Engineer: The target is 8-oxo-dGTP diphosphatase from Gammaproteobacteria.

Target sequence: MAQSIVQIIFIRDSLILLGFRQNTKSYDQLWGFPAGRIELGEQPQASALRESLEEVAVEPINLSFLTQLSDPNVDCQHYVYVCDDWKGEIKNAEPYLCREVCWFDIEHLPTDCTPTTQSVIVELRRYLATAYLI

Starting minibinder: SEENVRVKFKVGGREYRRSATYDPEEGRIRLRVHDEEIDKEELLEALRKIVKKLENKVVIDVVLNGKEYVVR

Folding the sequences together gives this model.
């Protein structure tokens, strides 16, 4: 059975939040979005809420589904959400697995990102280019 | 039938860009905002301007800091 992962894009203005992975089995020493395993019986959106609290200590107010994509290296599906409003202050809540969290301009991302991060950025740019209702 | 949409508005000189859901059958936009510094009346007025620009064909349900308001 393929594993399922949720990723959460915290965005404010044109800045996105990335964490630098450490002590991880896959994609160690790379920047990536906050992410975690979807647990048995858990819906992807519920996982996004839980992982936001566990990894960066915030409660999302808005979560919008962005895309689903396959991991290029493992049998794993990624469910990606955008969060543009939240309660609490972003902080690194899992320092053993994440060296630091930082805000990056979408146009000036670090080169050492996970492969799925690069794919997700393409979809995020498309999403952000969508015309506003007003 | 609900769609994800994006709305943009200004309150107190600050521009807000937020995702919302739109139900075209009910003509209803559902928006959530968490900002304890935002002036409620200015937010509601900014949202009324959006309703007017959409020719009063929509109603906006906004949840501001956990409290619900309806903008017509």
């Amino acid at each position: 059975m393929a594993q399922s992962i949720v990723q959460i894009i915290f965005i404010r203005d044109s800045l996105i939040l990335l964490g630098f992975r450490q002590n991880t089995k896959s994609y160690d020493q790379l920047w990536g979005f906050p992410a975690g395993r979807i647990e048995l019986g858990e819906q992807p959106q519920a996982s996004a809420l839980r992982e936001s609290l566990e990894e960066v200590a915030v409660e999302p107010i808005n979560l919008s589904f962005l895309t689903q994509l396959s991991d290029p290296n493992v049998d794993c599906q990624h469910y990606v959400y955008v969060c543009d409003d939240w309660k609490g202050e972003i902080k690194n809540a899992e320092p053993y697995l994440c060296r630091e969290v930082c805000w990056f301009d979408i146009e000036h991302l670090p080169t050492d990102c996970t492969p799925t991060t690069q794919s997700v950025i393409v979809e995020l740019r498309r999403y952000l280019a969508t015309a506003y209702l007003i | 039938s609900e769609e994800n949409v994006r709305v943009k508005f200004k309150v107190g000189g600050r521009e807000y860009r937020r995702s919302a859901t739109y139900d075209p059958e009910e003509g209803r936009i559902r928006l959530r905002v968490h900002d304890e510094e935002i002036d409620k009346e200015e937010l509601l007025e900014a949202l009324r301007k959006i309703v007017k620009k959409l020719e009063n064909k929509v109603v906006i349900d906004v949840v501001l800091n956990g409290k619900e308001y309806v903008v017509r």

Analyst: All structures and binding outcomes here are computed predictions, not laboratory measurements.

Engineer: The first round pairs K8E with L54F. Binder Lys8 rests on target Tyr132, and binder Leu54 on target Leu133 and Ile134. Is the pair neutral for predicted binding?

Analyst: No, it's detrimental, so the start remains the running best. The variant cannot be placed reliably on the target, and neither replacement can be blamed alone.

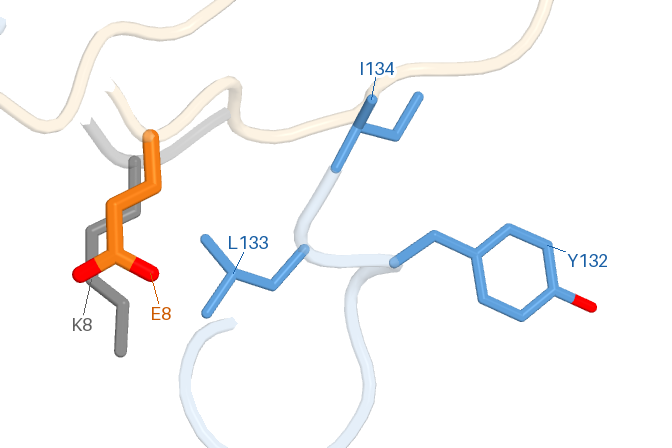
K8E near target Tyr132, Leu133 and Ile134, with the old side chain gray, the new one orange and target residues blue. Throughout, dashed lines are the polar contacts of just the one model drawn; some don't hold up in repeat predictions, and the text doesn't count them.

Engineer: Binder Arg18 forms a salt bridge with target Asp85, while binder Arg32 touches target Ile61 and hydrogen-bonds through its backbone to Asn62. What does R18K with R32Y do to predicted affinity?

Analyst: Lowers it, leaving the binding mode uncertain. Lysine keeps the charge, but either its shorter reach or the tyrosine's bulk could be responsible.

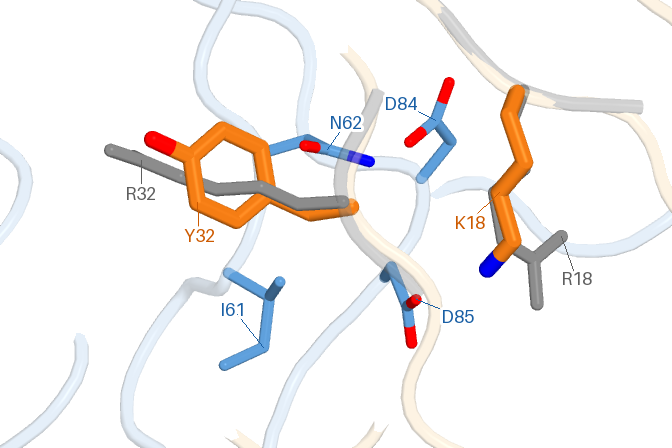
R18K and R32Y overlaid on the earlier pose, beside target Ile61, Asn62, Asp84 and Asp85.

Engineer: Binder Ser19 hydrogen-bonds to target Asp84 and Tyr127, and binder Thr21 has no consistent partner. Choose one label for S19M with T21Q: beneficial, detrimental or neutral.

Analyst: Strongly beneficial in the prediction, and both carry forward. Met19 lies against target Ser64, Val82 and Tyr127, its backbone bonding to Asn62 and Asp84, while Gln21 hydrogen-bonds to target Ser64. Binder Asn4 gains a bond to target Phe65's backbone, and binder Arg18 and Arg32 settle against target Asn62. Fuller packing and glutamine's longer reach may both help, but their contributions cannot be separated.

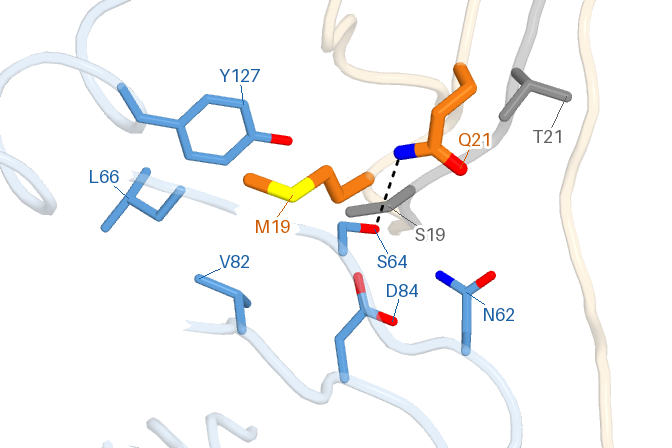
S19M and T21Q with target Asn62, Ser64, Val82, Asp84 and Tyr127.

Engineer: M19T replaces that methionine lying against target Ser64, Val82 and Tyr127. How does it stack up against the running best?

Analyst: Ahead on predicted binding, so it takes over. Thr19 keeps the backbone bonds and the contacts with target Ser64 and Tyr127, and adds a hydrogen bond to Tyr127. It gives up target Val82, and binder Arg18 leaves target Asn62. Threonine probably suits this partly polar site by offering a hydroxyl for bonding alongside a methyl for packing.

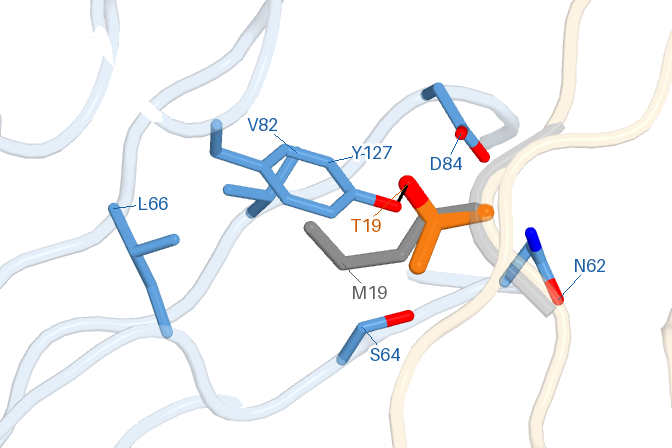
M19T with target Asn62, Ser64, Val82, Asp84 and Tyr127.

Engineer: R18Y changes the binder arginine paired with target Asp85. Is that neutral as far as binding goes?

Analyst: No, it's predicted to be very detrimental, and no dependable complex emerges. Tyrosine has no positive charge to offer the aspartate, which is a likely cause.

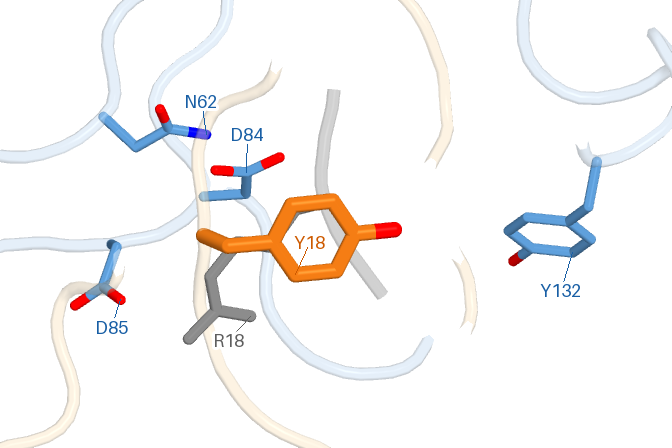
R18Y overlaid on the earlier pose, near target Asn62, Asp84, Asp85 and Tyr132.

Engineer: Leu31, on the binder's third strand, only grazes target Asn62. Tell me what L31Y does to affinity.

Analyst: Lowers predicted affinity sharply, with no trustworthy placement. So faint a contact doesn't explain that, though the larger ring might crowd the interface or the binder's own fold.

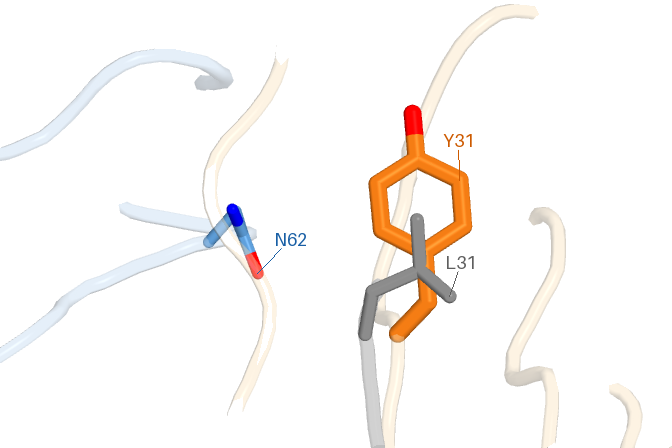
L31Y overlaid on the earlier pose, beside target Asn62.

Engineer: Binder Lys8 touches target Tyr132, and Leu54, on the binder's helix, touches target Leu133 and Ile134. Is K8R with L54F beneficial, detrimental or neutral?

Analyst: Detrimental, as modelled. Arg8 still meets target Tyr132, but Phe54 reaches only Leu133. Binder Lys53 also loses target Ile134, and binder Arg32 loses its bond to target Asn62. The ring may shift the helix, but L54F is not isolated in either round that includes it.

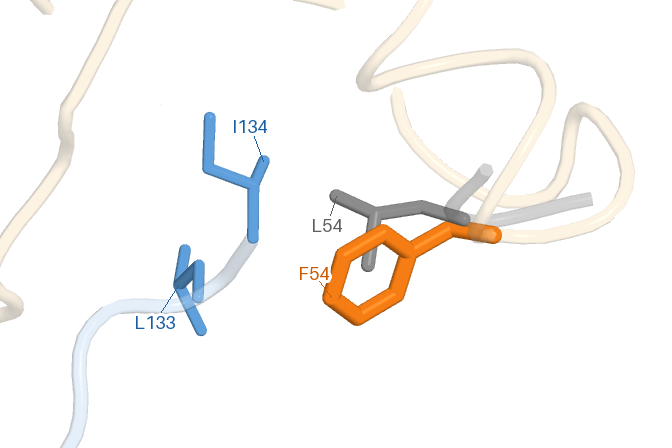
L54F with target Leu133 and Ile134.

Engineer: K8V alone shortens the binder side chain resting on target Tyr132. How does it compare with the running best?

Analyst: Far behind on predicted binding. Val8 contacts target Leu133 instead and pairs backbone to backbone with Ile134. Binder Thr19 gains a bond to target Asp84, while binder Lys53 loses target Ile134. Valine may be too short to cover the tyrosine ring, letting the target's tail settle less favorably.

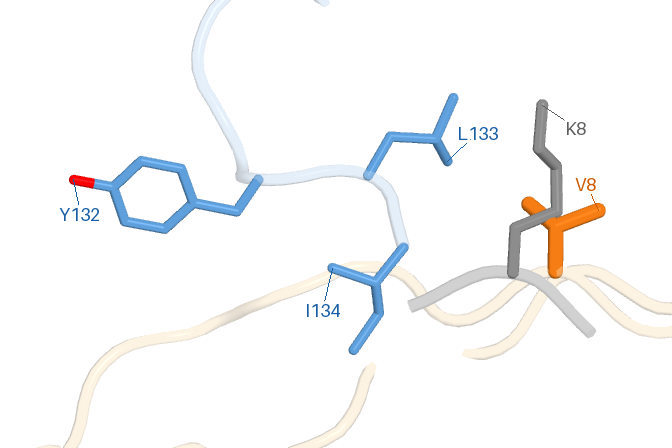
K8V with target Tyr132, Leu133 and Ile134.

Engineer: His34, in a binder loop, sits against target Ile61 and Lys87, and its backbone bonds to Asp85. Is H34R a neutral change?

Analyst: No, predicted binding is much worse. Arg34 keeps the same partners, so the contacts don't account for it. A positive charge beside target Lys87 is one possible cost.

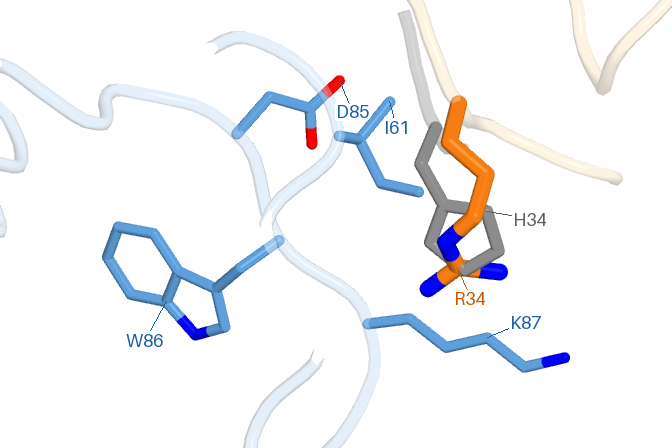
H34R with target Ile61, Asp85, Trp86 and Lys87.

Engineer: Binder Lys8 meets target Tyr132, and binder Arg32 lies across target Ile61 and Asn62. What does K8Y with R32V do to affinity?

Analyst: Lowers it greatly in the prediction, leaving no reliable geometry to inspect. A ring and a short branched group may fit these surfaces less well than long, flexible chains, but either replacement could dominate.

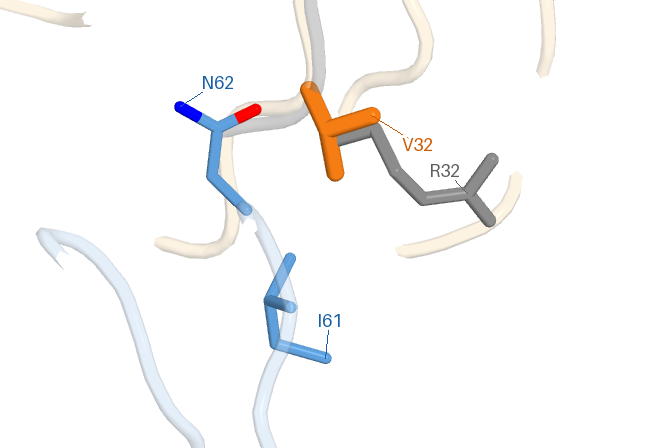
R32V overlaid on the earlier pose, beside target Ile61 and Asn62.

Engineer: Arg6, on the binder's first strand, nestles against target Tyr127, Leu128 and Tyr132. It hydrogen-bonds to Tyr132 and the backbones of Leu128 and Thr130, and its own backbone pairs with Leu133. Which label fits R6A: beneficial, detrimental or neutral?

Analyst: Severely detrimental to predicted binding. Ala6 touches target Leu133 and makes backbone bonds with Tyr132 and Ile134. Binder Val7 gains target Ile134 and binder Thr19 a bond to target Asp84, but binder Asn4 loses target Phe65 and Tyr127, and binder Arg17 loses target Tyr132. Arginine's network probably holds the target's tail in register, which a methyl cannot do.

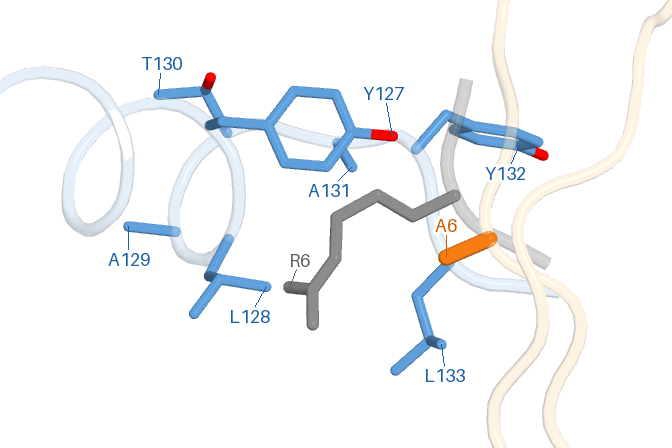
R6A with target residues Tyr127 through Leu133.

Engineer: Binder Thr19 touches target Ser64 and hydrogen-bonds to Tyr127. How does T19I stack up against the running best?

Analyst: Behind it, by prediction. Ile19 retains the backbone bonds and contacts target Ser64, Val82 and Tyr127, as methionine does, and likewise lacks the hydrogen bond to Tyr127. Since isoleucine shares threonine's branching, the hydroxyl looks like the useful feature.

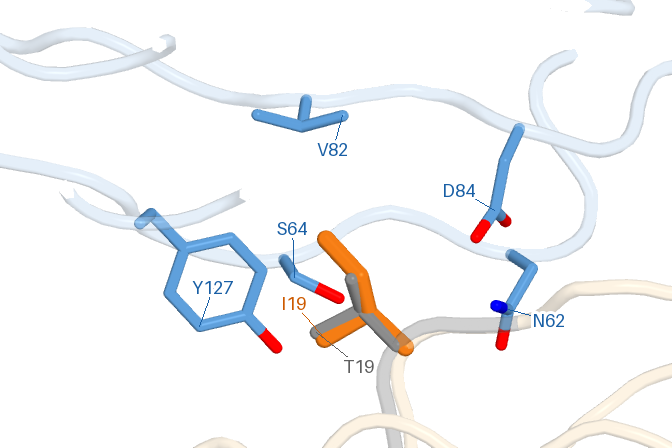
T19I with target Asn62, Ser64, Val82, Asp84 and Tyr127.

Engineer: Back at binder Arg18, the salt-bridge partner of target Asp85, is R18H neutral for binding?

Analyst: No, it's expected to be highly detrimental, and its docking is unresolved. Histidine is short and mostly uncharged. Together with the tyrosine result, this suggests that the site needs a positive charge on a long side chain.

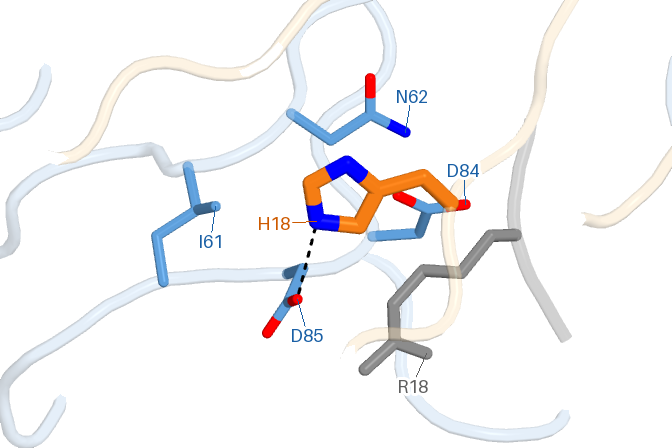
R18H with target Ile61, Asn62, Asp84 and Asp85.

Engineer: R6W puts tryptophan where binder Arg6 bonds to target Leu128, Thr130 and Tyr132. Tell me what that does to affinity.

Analyst: Predicted affinity falls steeply, and no clear bound arrangement appears. With both alanine and tryptophan faring poorly, bulk seems no substitute for arginine's flexible stem and hydrogen-bonding tip.

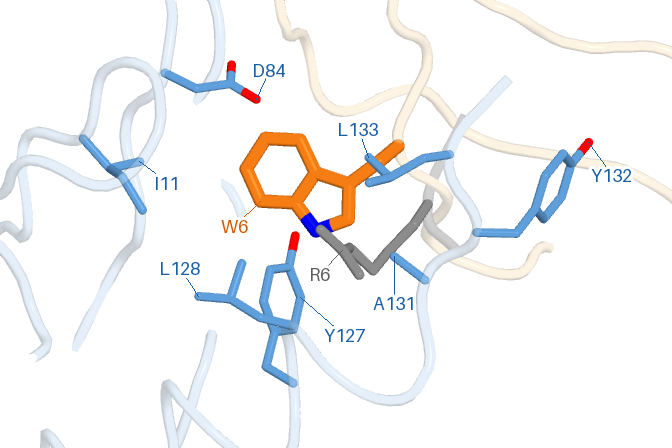
R6W with target residues including Tyr127, Leu128, Tyr132 and Leu133.

Engineer: Binder Asn4 bonds to target Phe65's backbone and leans on Tyr127. Choose a label for N4E: beneficial, detrimental or neutral.

Analyst: Detrimental, by a wide computed margin, and its contacts are too uncertain to read. If asparagine donates that hydrogen bond, glutamate's longer, charged side chain probably cannot stand in.

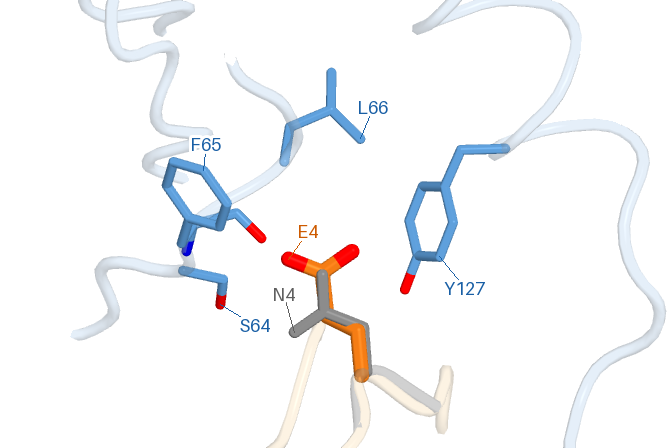
N4E overlaid on the earlier pose, near target Ser64, Phe65, Leu66 and Tyr127.

Engineer: Val33, on the binder's third strand, just brushes target Ile61 and Asp85. Where does V33I stand against the running best?

Analyst: Ahead on predicted binding, and it carries forward. Ile33 touches the same residues just as lightly, so the contacts don't explain the gain. The extra carbon might steady the strand between binder Arg32 and His34.

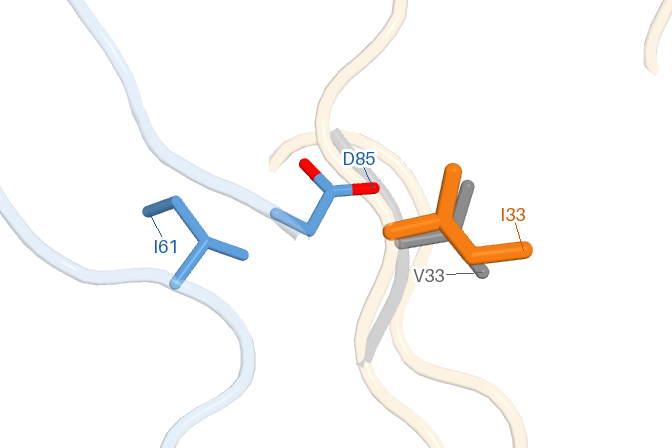
V33I with target Ile61 and Asp85.

Engineer: Val5, on the binder's first strand, rests against target Leu133. Is V5G neutral?

Analyst: No, it's predicted to be detrimental, so valine stays. Gly5 only skims target Tyr127 and Leu133. That leucine gains binder Tyr22 but loses binder Leu54. Glycine likely thins the hydrophobic patch and loosens the strand.

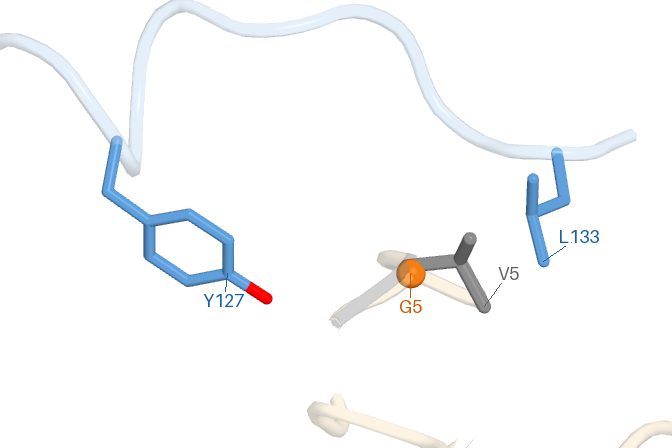
V5G with target Tyr127 and Leu133.

Engineer: Which design ranks best overall?

Analyst: The one carrying S19T, T21Q and V33I relative to the start. Its predicted binding is far better, and its interface is modelled with confidence.

Final sequence: SEENVRVKFKVGGREYRRTAQYDPEEGRIRLRIHDEEIDKEELLEALRKIVKKLENKVVIDVVLNGKEYVVR

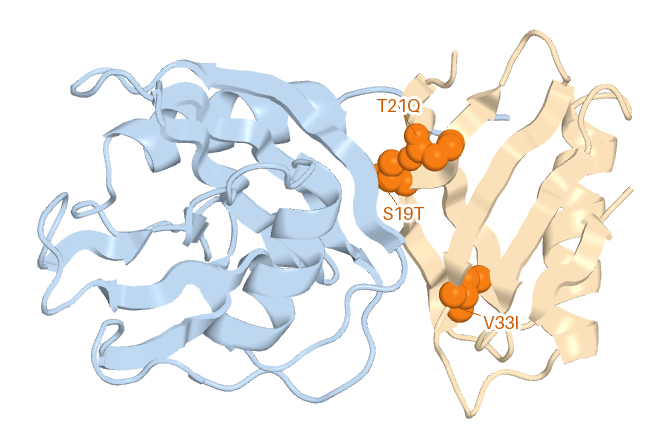
The final complex, with the target pale blue, the binder pale orange and the side chains from S19T, T21Q and V33I as orange spheres.

Engineer: What does this target want from a binder?

Analyst: At the target's tail, the predictions favor binder Arg6 for its hydrogen bonds, long side chains such as Lys8 and Arg17 against target Tyr132, and hydrophobic binder Val5, Ile29 and Leu54 around target Leu133.

Along the target's strands, they favor polar partners: binder Arg18 for target Asp85, the hydroxyl of binder Thr19 for nearby target Tyr127, and binder Asn4 for target Phe65's backbone. Binder Gln21 reaches target Ser64, though its own benefit is not isolated. Around target Ile61, they favor keeping binder Leu31, Arg32 and His34, with isoleucine at 33.

They argue against rings at binder position 18, alanine or tryptophan at 6, glutamate at 4, glycine at 5, valine at 8, tyrosine at 31 and arginine at 34, and against trading the hydroxyl at 19 for more hydrophobic bulk.